# Antibody interface with a Flavobacteriales DUF5655 protein

Target, a DUF5655 domain-containing protein from a Flavobacteriales bacterium: MALVDDWPDVRWEFASGSFMAKVPTTFLRVRPRSRDVQVTFMLDRVVDEFPVTEHIQQSARRVAHAVHVDDPAQVDGQLLNWLREAHALCRR

Starting antibody Fv: VH: EVQLVESGGGLVQPGGSLRLSCAASGFTFSDGVYHWVRQAPGKGLEWVARINADTGVIRYADSVKGRFTISADTSKNTAYLQMNSLRAEDTAVYYCARQPAVLAFLFAALEYWGQGTLVTVSS VL: DIQMTQSPSSLSASVGDRVTITCRASQDISYGGINYLAWYQQKPGKAPKLLIYWASRLQSGVPSRFSGSGSGTDFTLTISSLQPEDFATYYCQQSYDYPWTFGQGTKVEIK

Computed backbone of the complex, before any changes:
């Protein structure tokens, strides 16, 4: 199955049009859309720089951030590092 | 600029061994999943193996399981394919290809390819 | 293993023609609204080049005359107006499950 993630402690769920990655709380949500893919990830800090388009304080130590990917080349080292940071944060 | 360069192909007798290299540049090496895809002369594409350079998770095609070993060396930004017990049907151009590691389930397509290296297994 | 069957195996067409190539998977290759189907172009002596992923999403830098459609098991690559540089072999490929598998290829020749 294509959803088997090589990150060994991540559980993937699909619901309501989104893929959600959990460890055990959701650190990453991926919503495929007609023109792009919305990627939402959790950090314990605010990132207010391109390509982040919005961020929402979810709790005292969790800020949800959104990036819109319309080209696979936009999956770059900056985004991957944020996703790794989110993964590490939410494992605790 | 991003680039994948294969090397190590050549002529080898049946039962012999070769090690192929795939040198990656312009990437953070550990952020990729590296695939080997081969193409016999005049034939189609056949997926061979992959390795996630971050997690070390490996998959092989059944036709090469037990004979080929894929590996990665982050310090050299290079993926390898060790091919043992080579057979005539292993004759092909071997391509290295890359997908992103973190969203691999989503972008499960081979966006970047090297130019290939030829392996000929013949008496 | 998931078999991918392309049709036709080869075709000849004139510059300006509309060309369609089909690809059938031996099982449904969709999940979560994503079709795990890619199309590649390969010119003689060159590596394959990704044209389309998710059955219908055009890769950056690929001319808009290329399009993909279909879902589940049946997929189509369309070249709306064939150009001389489109002489190549085209492959579909599923990434739904390992081993990843390719169709046998469709060779497009320009008359």
């Amino acid at each position: 199955m294509a959803l088997v993630d090589d990150w060994p402690d991540v559980r993937w769920e699909f619901a309501s049009g989104s893929f959600m990655a959990k460890v055990p709380t959701t650190f990453l949500r991926v919503r495929p859309r007609s023109r792009d893919v919305q990627v939402t990830f959790m950090l314990d800090r605010v990132v207010d720089e391109f390509p982040v388009t919005e961020h929402i304080q979810q709790s005292a130590r969790r800020v949800a951030h959104a990036v819109h990917v319309d080209d696979p080349a936009q999956v770059d080292g900056q985004l991957l590092n944020w996703l790794r940071e989110a993964h590490a944060l939410c494992r605790r | 600029e991003v680039q994948l360069v294969e090397s190590g192909g050549g002529l080898v007798q049946p039962g012999g061994s070769l090690r192929l290299s795939c040198a990656a540049s312009g990437f953070t090496f550990s952020d990729g999943v590296y695939h080997w895809v081969r193409q016999a002369p005049g034939k189609g594409l056949e997926w061979v193996a992959r390795i996630n350079a971050d997690t070390g998770v490996i998959r092989y095609a059944d036709s090469v399981k037990g004979r080929f070993t894929i590996s990665a060396d982050t310090s050299k930004n290079t993926a390898y394919l060790q091919m043992n017990s080579l057979r005539a049907e292993d004759t092909a151009v071997y391509y290295c290809a890359r997908q992103p590691a973190v969203l691999a389930f989503l972008f499960a397509a081979l966006e970047y390819w090297g130019q290939g290296t030829l392996v000929t297994v013949s008496s | 293993d998931i078999q991918m069957t392309q049709s036709p195996s080869s075709l000849s067409a004139s510059v300006g023609d509309r060309v369609t190539i089909t690809c059938r998977a031996s099982q449904d290759i969709s999940y979560g609204g994503i079709n795990y189907l890619a199309w590649y172009q390969q010119k003689p002596g060159k590596a394959p080049k990704l044209l389309i992923y998710w059955a219908s999403r055009l890769q950056s830098g690929v001319p808009s005359r290329f399009s993909g459609s279909g879902s589940g098991t049946d997929f189509t690559l369309t070249i709306s107006s064939l150009q001389p540089e489109d002489f190549a072999t085209y492959y579909c490929q599923q990434s739904y499950d390992y081993p990843w598998t390719f169709g046998q290829g469709t060779k497009v020749e320009i008359k």

The site on the target combined an N-terminal loop carrying D5 and D6, a hydrophobic strand surface around W12 and F19, and a largely helical stretch from P72 to R84. All structures and binding effects here were predicted computationally, not measured. Numbering runs sequentially along each chain.

## CDR-H3 and the surrounding rim

The first variant combined heavy-chain F105->M and light-chain Y31->I. Both rings had touched target L3 and F19, with F105 also reaching W12, and Y31 reaching M1 and F14. Predicted affinity fell, and the starting design remained the running best. Methionine lost target F19 and isoleucine lost M1 and F14, suggesting poorer coverage of the hydrophobic surface.

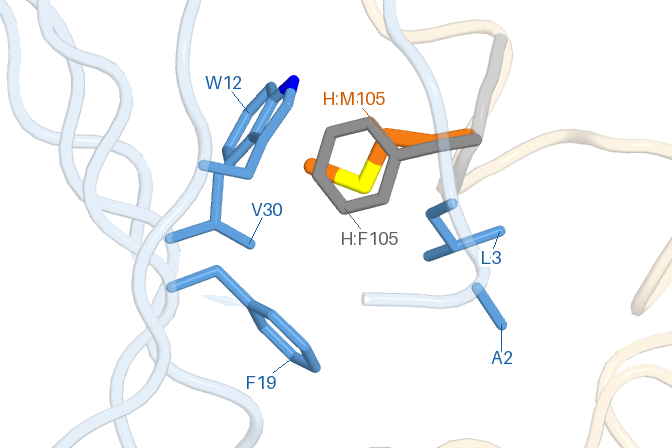
Heavy-chain F105->M, old side chain gray and new orange, with target L3, W12 and F19 in blue. Here and below, any dashes link polar atoms that lie close in one sampled model; the discussion ignores those that don't recur across predictions.

Next came heavy-chain V102->I, F105->T and E111->T with light-chain Y96->W. V102 had rested against target L80 and L83, F105 against the hydrophobic strands, and E111 near target D71, while Y96 shared a backbone hydrogen bond with target A2. Computed binding went up, and all four replacements entered the running best.

I102 added target V75 and L79. T105 kept target L3 and W12 while hydrogen bonding to D5 and the V4 backbone. T111 met target A73, and W96 traded the backbone bond for contact with target M1. Fuller packing, new hydrogen bonds and relief of charge repulsion may all have contributed.

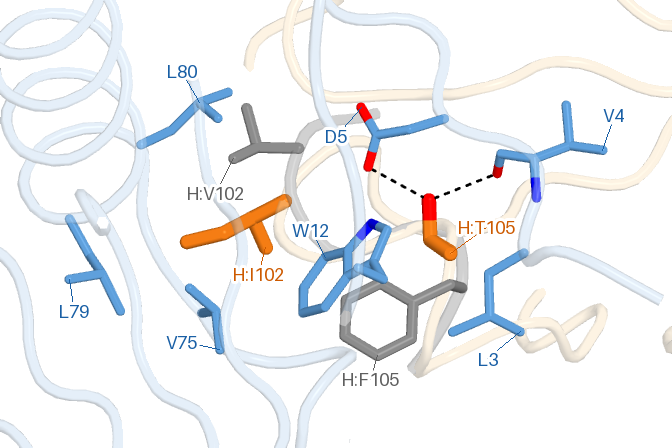
Heavy-chain F105->T and V102->I with target L3, D5, W12, V75 and L79.

Heavy-chain D31->Q and R59->G were tried with light-chain Y53->W and W54->I. On the target, D31 had touched L80 and paired with R84, R59 had grazed V4, Y53 had met P72, and W54 had covered P32 and V37. Predicted affinity fell sharply, and the variant was dropped. Q31 hydrogen bonded to target G77 and N81, and W53 gained contacts, but G59 and I54 made little or none. Losing the salt bridge and the W54 packing may have outweighed the gains.

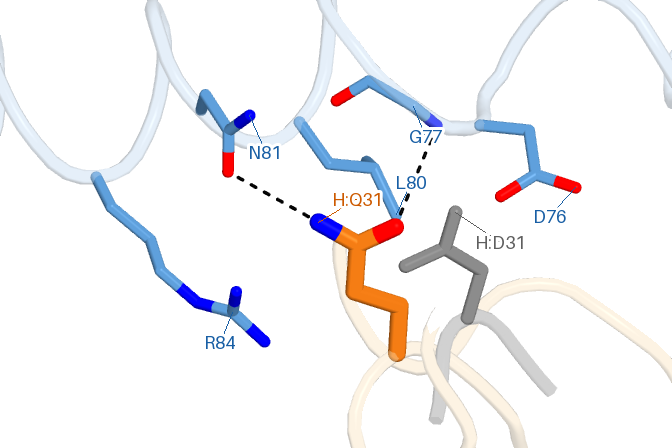
Heavy-chain D31->Q with target G77, L80, N81 and R84.

Heavy-chain L103->M replaced a leucine lying against target L28, V30 and L83, and light-chain D97->W replaced a residue by then without a stable partner. The pair was computed to be unfavorable and was set aside. Methionine exchanged target L83 for V39, while tryptophan only brushed A2, perhaps leaving a large hydrophobic group exposed.

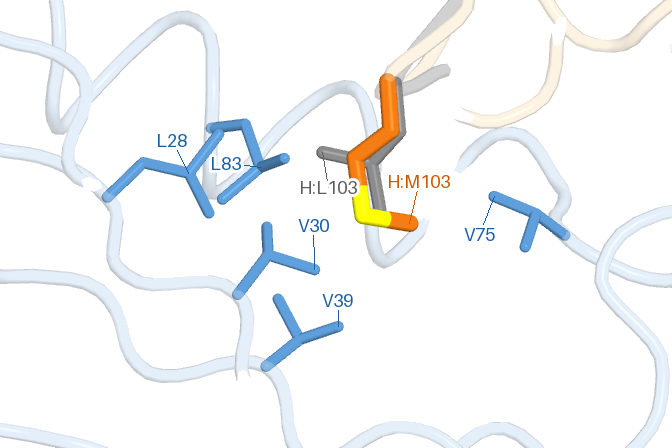
Heavy-chain L103->M among target L28, V30, V39 and L83.

Another variant paired heavy-chain D54->R with light-chain R57->L. D54 had bonded to target W7 and R84, and R57 to the target R33 backbone. Computed binding went down steeply, so neither was kept. The new side chains merely lay against target W7 and R35. The lost polar bonds, and a positive charge introduced near target R84, were plausible causes.

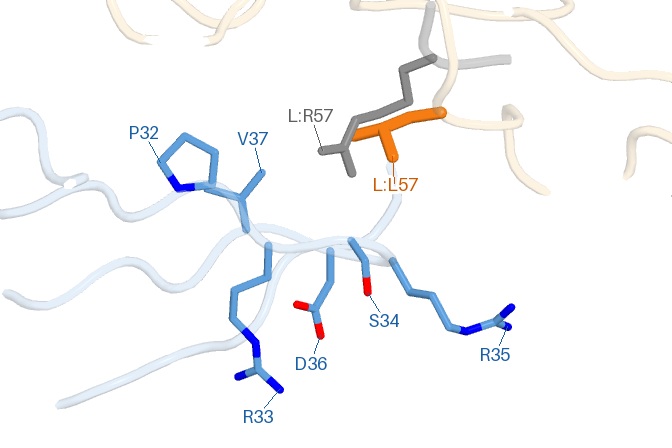
Light-chain R57->L beside target R33, R35 and D36.

## CDR-L1 and the hydrophobic surface

Heavy-chain I102->T changed the residue nestled among target V75, L79, L80 and L83, while light-chain G32->F enlarged one that skimmed target F14 and F19. The variant was far inferior by the score and was discarded. Threonine bonded to the target D76 backbone but lost L83. Phenylalanine reached both target rings, but light-chain Y31 lost F14. Either polarity in a hydrophobic pocket or crowding of CDR-L1 could have been responsible.

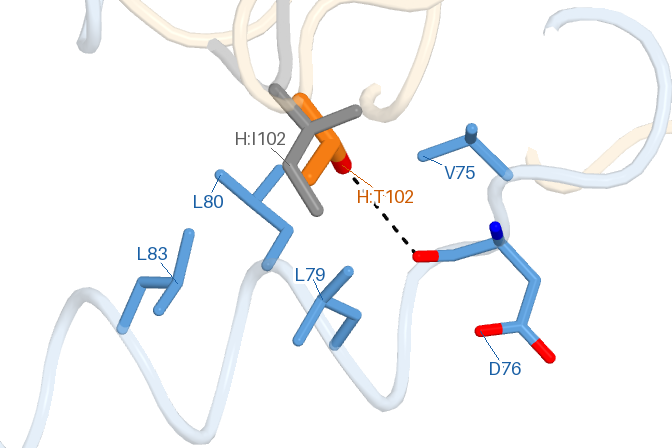
Heavy-chain I102->T with target V75, D76, L79, L80 and L83.

Light-chain Y36->L, made alone, removed a ring that touched target L3. It was expected to hurt binding and was not retained. Leucine made no lasting contact, probably because it lacked the ring's reach.

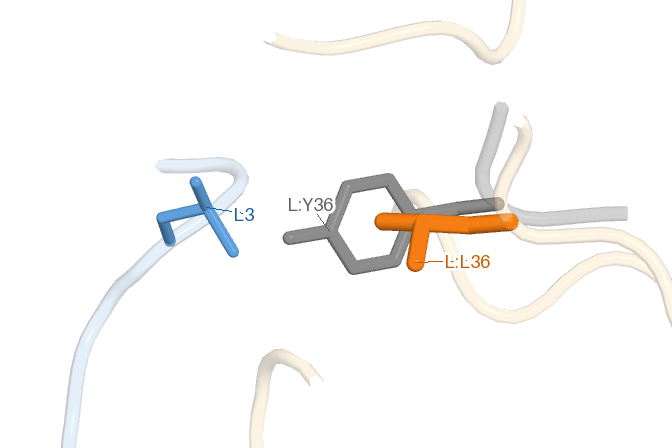
Light-chain Y36->L near target L3.

Light-chain G32->W returned to the glycine beside target F14 and F19. Predicted affinity fell a long way, and glycine stayed. Tryptophan contacted both rings, yet light-chain Y31 again lost target F14. Bulk here may have displaced that neighbor or disturbed a loop shape that needed glycine.

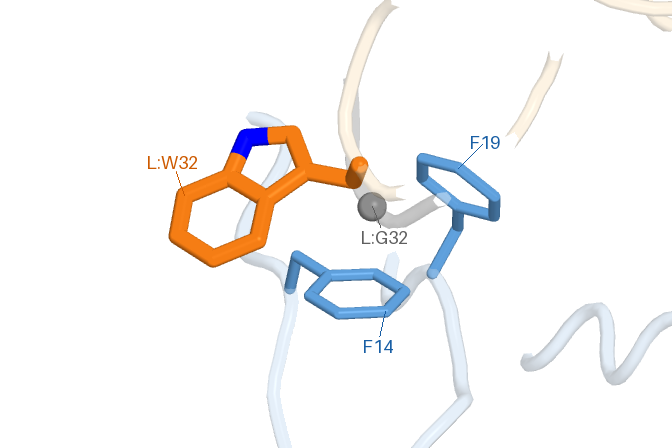
Light-chain G32->W with target F14 and F19.

Heavy-chain T105->L replaced the threonine that touched target L3 and W12 and bonded to V4 and D5. Computed binding went down, leaving the running best unchanged. Leucine kept the packing but neither hydrogen bond, suggesting that a small hydroxyl-bearing residue suited this boundary between polar and hydrophobic surfaces.

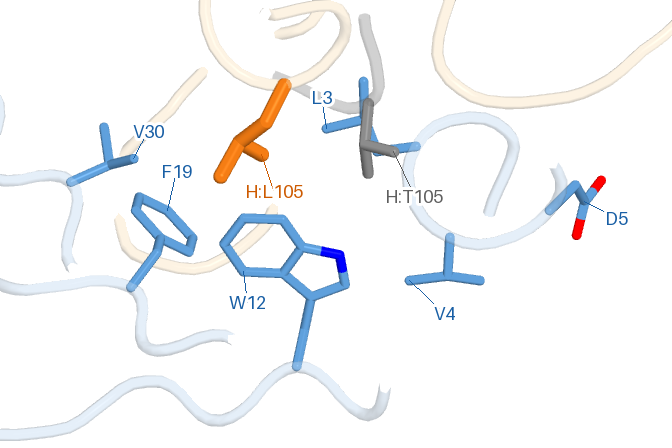
Heavy-chain T105->L with target L3, V4, D5 and W12.

## The light-chain framework near target P72

Light-chain Y53->E replaced a tyrosine resting on target P72. It was computed to be strongly unfavorable and was rejected. Glutamate scarcely reached the proline, and its charge probably sat poorly near target D70 and D71.

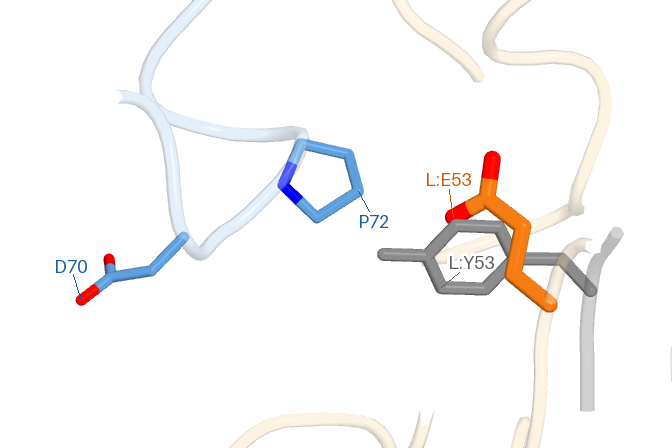
Light-chain Y53->E beside target D70 and P72.

Light-chain Y53->F removed only the hydroxyl from that same partner of target P72. Predicted affinity fell sharply, so tyrosine remained. Phenylalanine still lay against the proline, and the contacts did not explain the loss, although the comparison implied that the hydroxyl mattered.

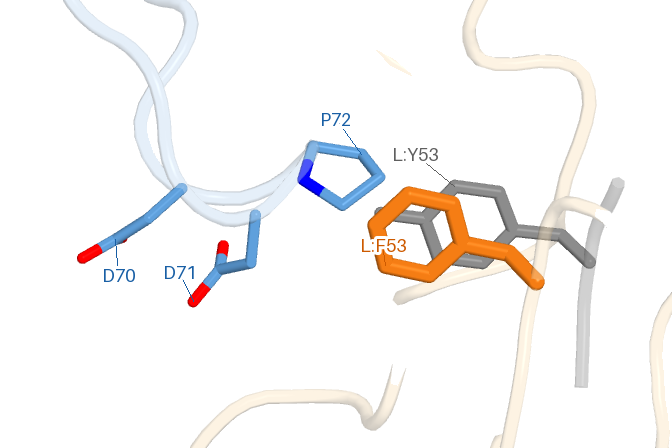
Light-chain Y53->F beside target D70, D71 and P72.

## The target's N-terminal loop and adjacent strands

Heavy-chain T55->M was combined with light-chain Y36->F. The threonine had touched target D6 and W7, and the tyrosine target L3. Predicted affinity rose, making this the running best. Both positions kept their partners, and light-chain W96 gained target L3, though heavy-chain D54 lost its bond to W7. A closer hydrophobic fit was possible, but neither replacement was tested alone.

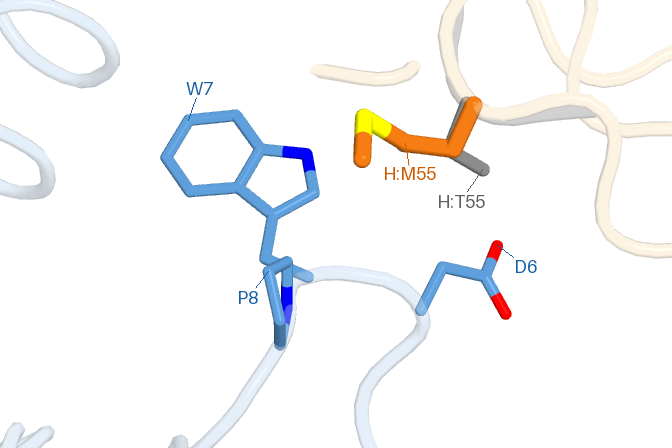
Heavy-chain T55->M with target D6, W7 and P8.

Heavy-chain A104->S added a hydroxyl to a residue with no consistent target contact. The variant was inferior by the score and went no further. Serine only grazed target D5 and D6, while heavy-chain T105 lost its bond to D5, suggesting that the new group disturbed its neighbor.

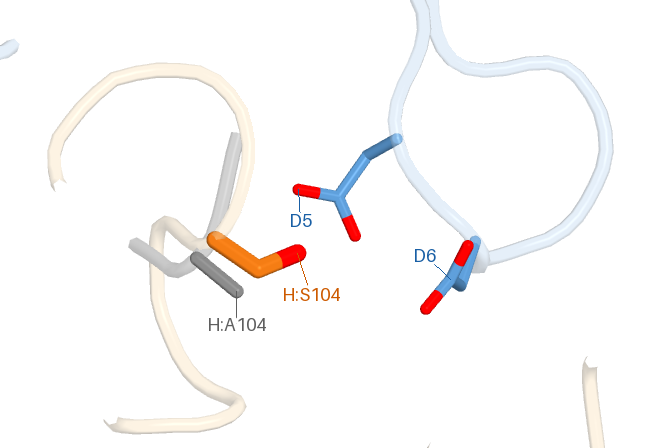
Heavy-chain A104->S near target D5 and D6.

Heavy-chain V57->S and L106->F came with light-chain G32->P and W96->F. On the target, V57 had touched D6; L106 had met W12, F19 and V30; G32 had skimmed F14 and F19; and W96 had covered M1 and L3. Computed binding went down greatly, and none was carried forward. S57 bonded to target D6 and F106 added L3, but P32 made only glancing contact, F96 disengaged, and heavy-chain T105 lost target D5 and W12. These losses or proline's rigid backbone may have been the cause.

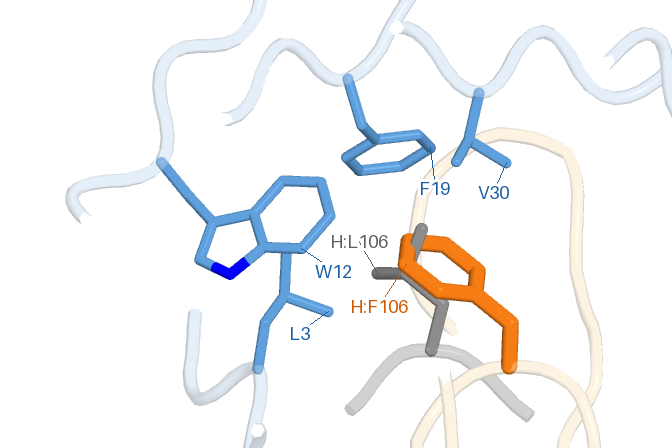
Heavy-chain L106->F among target L3, W12, F19 and V30.

Heavy-chain V33->I lengthened a side chain that had no regular partner on the target. It was expected to help binding and joined the running best. Isoleucine just brushed target D6, and contacts elsewhere were both gained and lost, leaving no clear explanation.

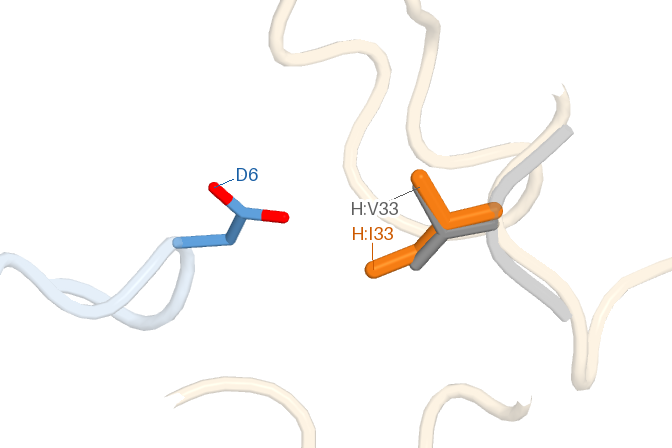
Heavy-chain V33->I near target D6.

Heavy-chain R50->K, L106->Q and Y112->V were combined with light-chain S60->R. On the target, R50 had paired with D6, L106 had covered W12, F19 and V30, Y112 had grazed A73 and Q74, and S60 had bonded to D71. The set was computed to be highly unfavorable and was dropped. K50 kept the salt bridge and R60 formed one with target D70, but V112 lost contact and Q106 retained only W12. A polar amide on the hydrophobic strands was a plausible cause, though it was not isolated.

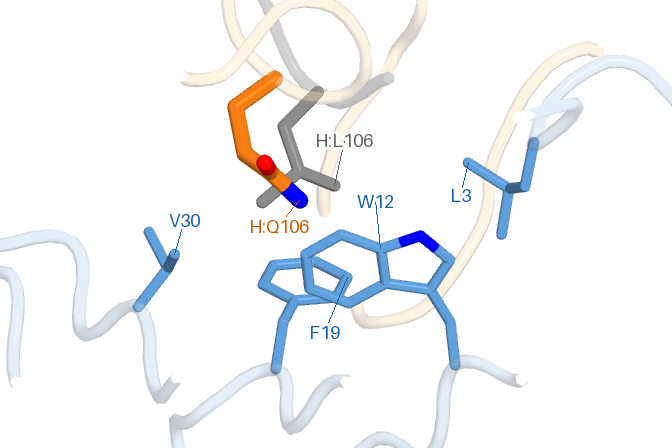
Heavy-chain L106->Q among target L3, W12, F19 and V30.

## The whole interface

The overall best design: VH: EVQLVESGGGLVQPGGSLRLSCAASGFTFSDGIYHWVRQAPGKGLEWVARINADMGVIRYADSVKGRFTISADTSKNTAYLQMNSLRAEDTAVYYCARQPAILATLFAALTYWGQGTLVTVSS VL: DIQMTQSPSSLSASVGDRVTITCRASQDISYGGINFLAWYQQKPGKAPKLLIYWASRLQSGVPSRFSGSGSGTDFTLTISSLQPEDFATYYCQQSWDYPWTFGQGTKVEIK

It carried heavy-chain V33->I, T55->M, V102->I, F105->T and E111->T, plus light-chain Y36->F and Y96->W. It was far superior to the start by the score, and its interface was predicted with confidence.

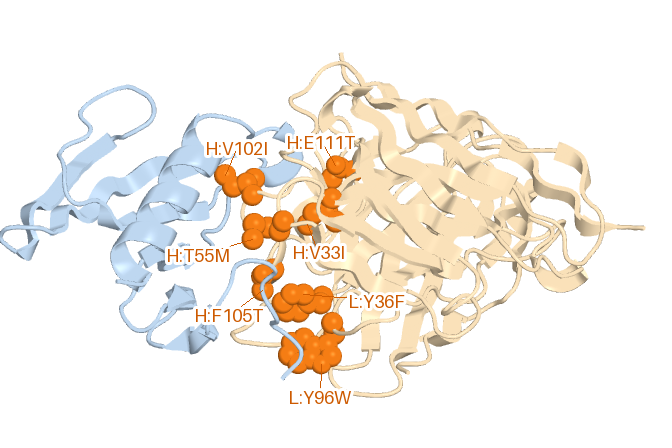
The final complex, with the target pale blue, the binder pale orange and side chains that differ from the start as orange spheres.

The predictions favored a hydrophobic center, with heavy-chain I102 against the target's helical leucines, heavy-chain L106 and light-chain Y31 on its strands, and a small hydrogen-bonding residue at heavy-chain 105 beside target D5. Around it, they favored complementary charges: heavy-chain D31 and D54 facing target R84, and heavy-chain R50 and R98 facing target D6 and D76. Neutral T111 in the heavy chain also avoided a like charge near target D71.

In the light chain, they favored glycine at 32, an aromatic ring at 36 and specifically tyrosine at 53. They disfavored variants that put polar residues at heavy-chain 102 or 106, gave up a salt bridge to target R84, or added bulk at light-chain 32, even when new contacts appeared.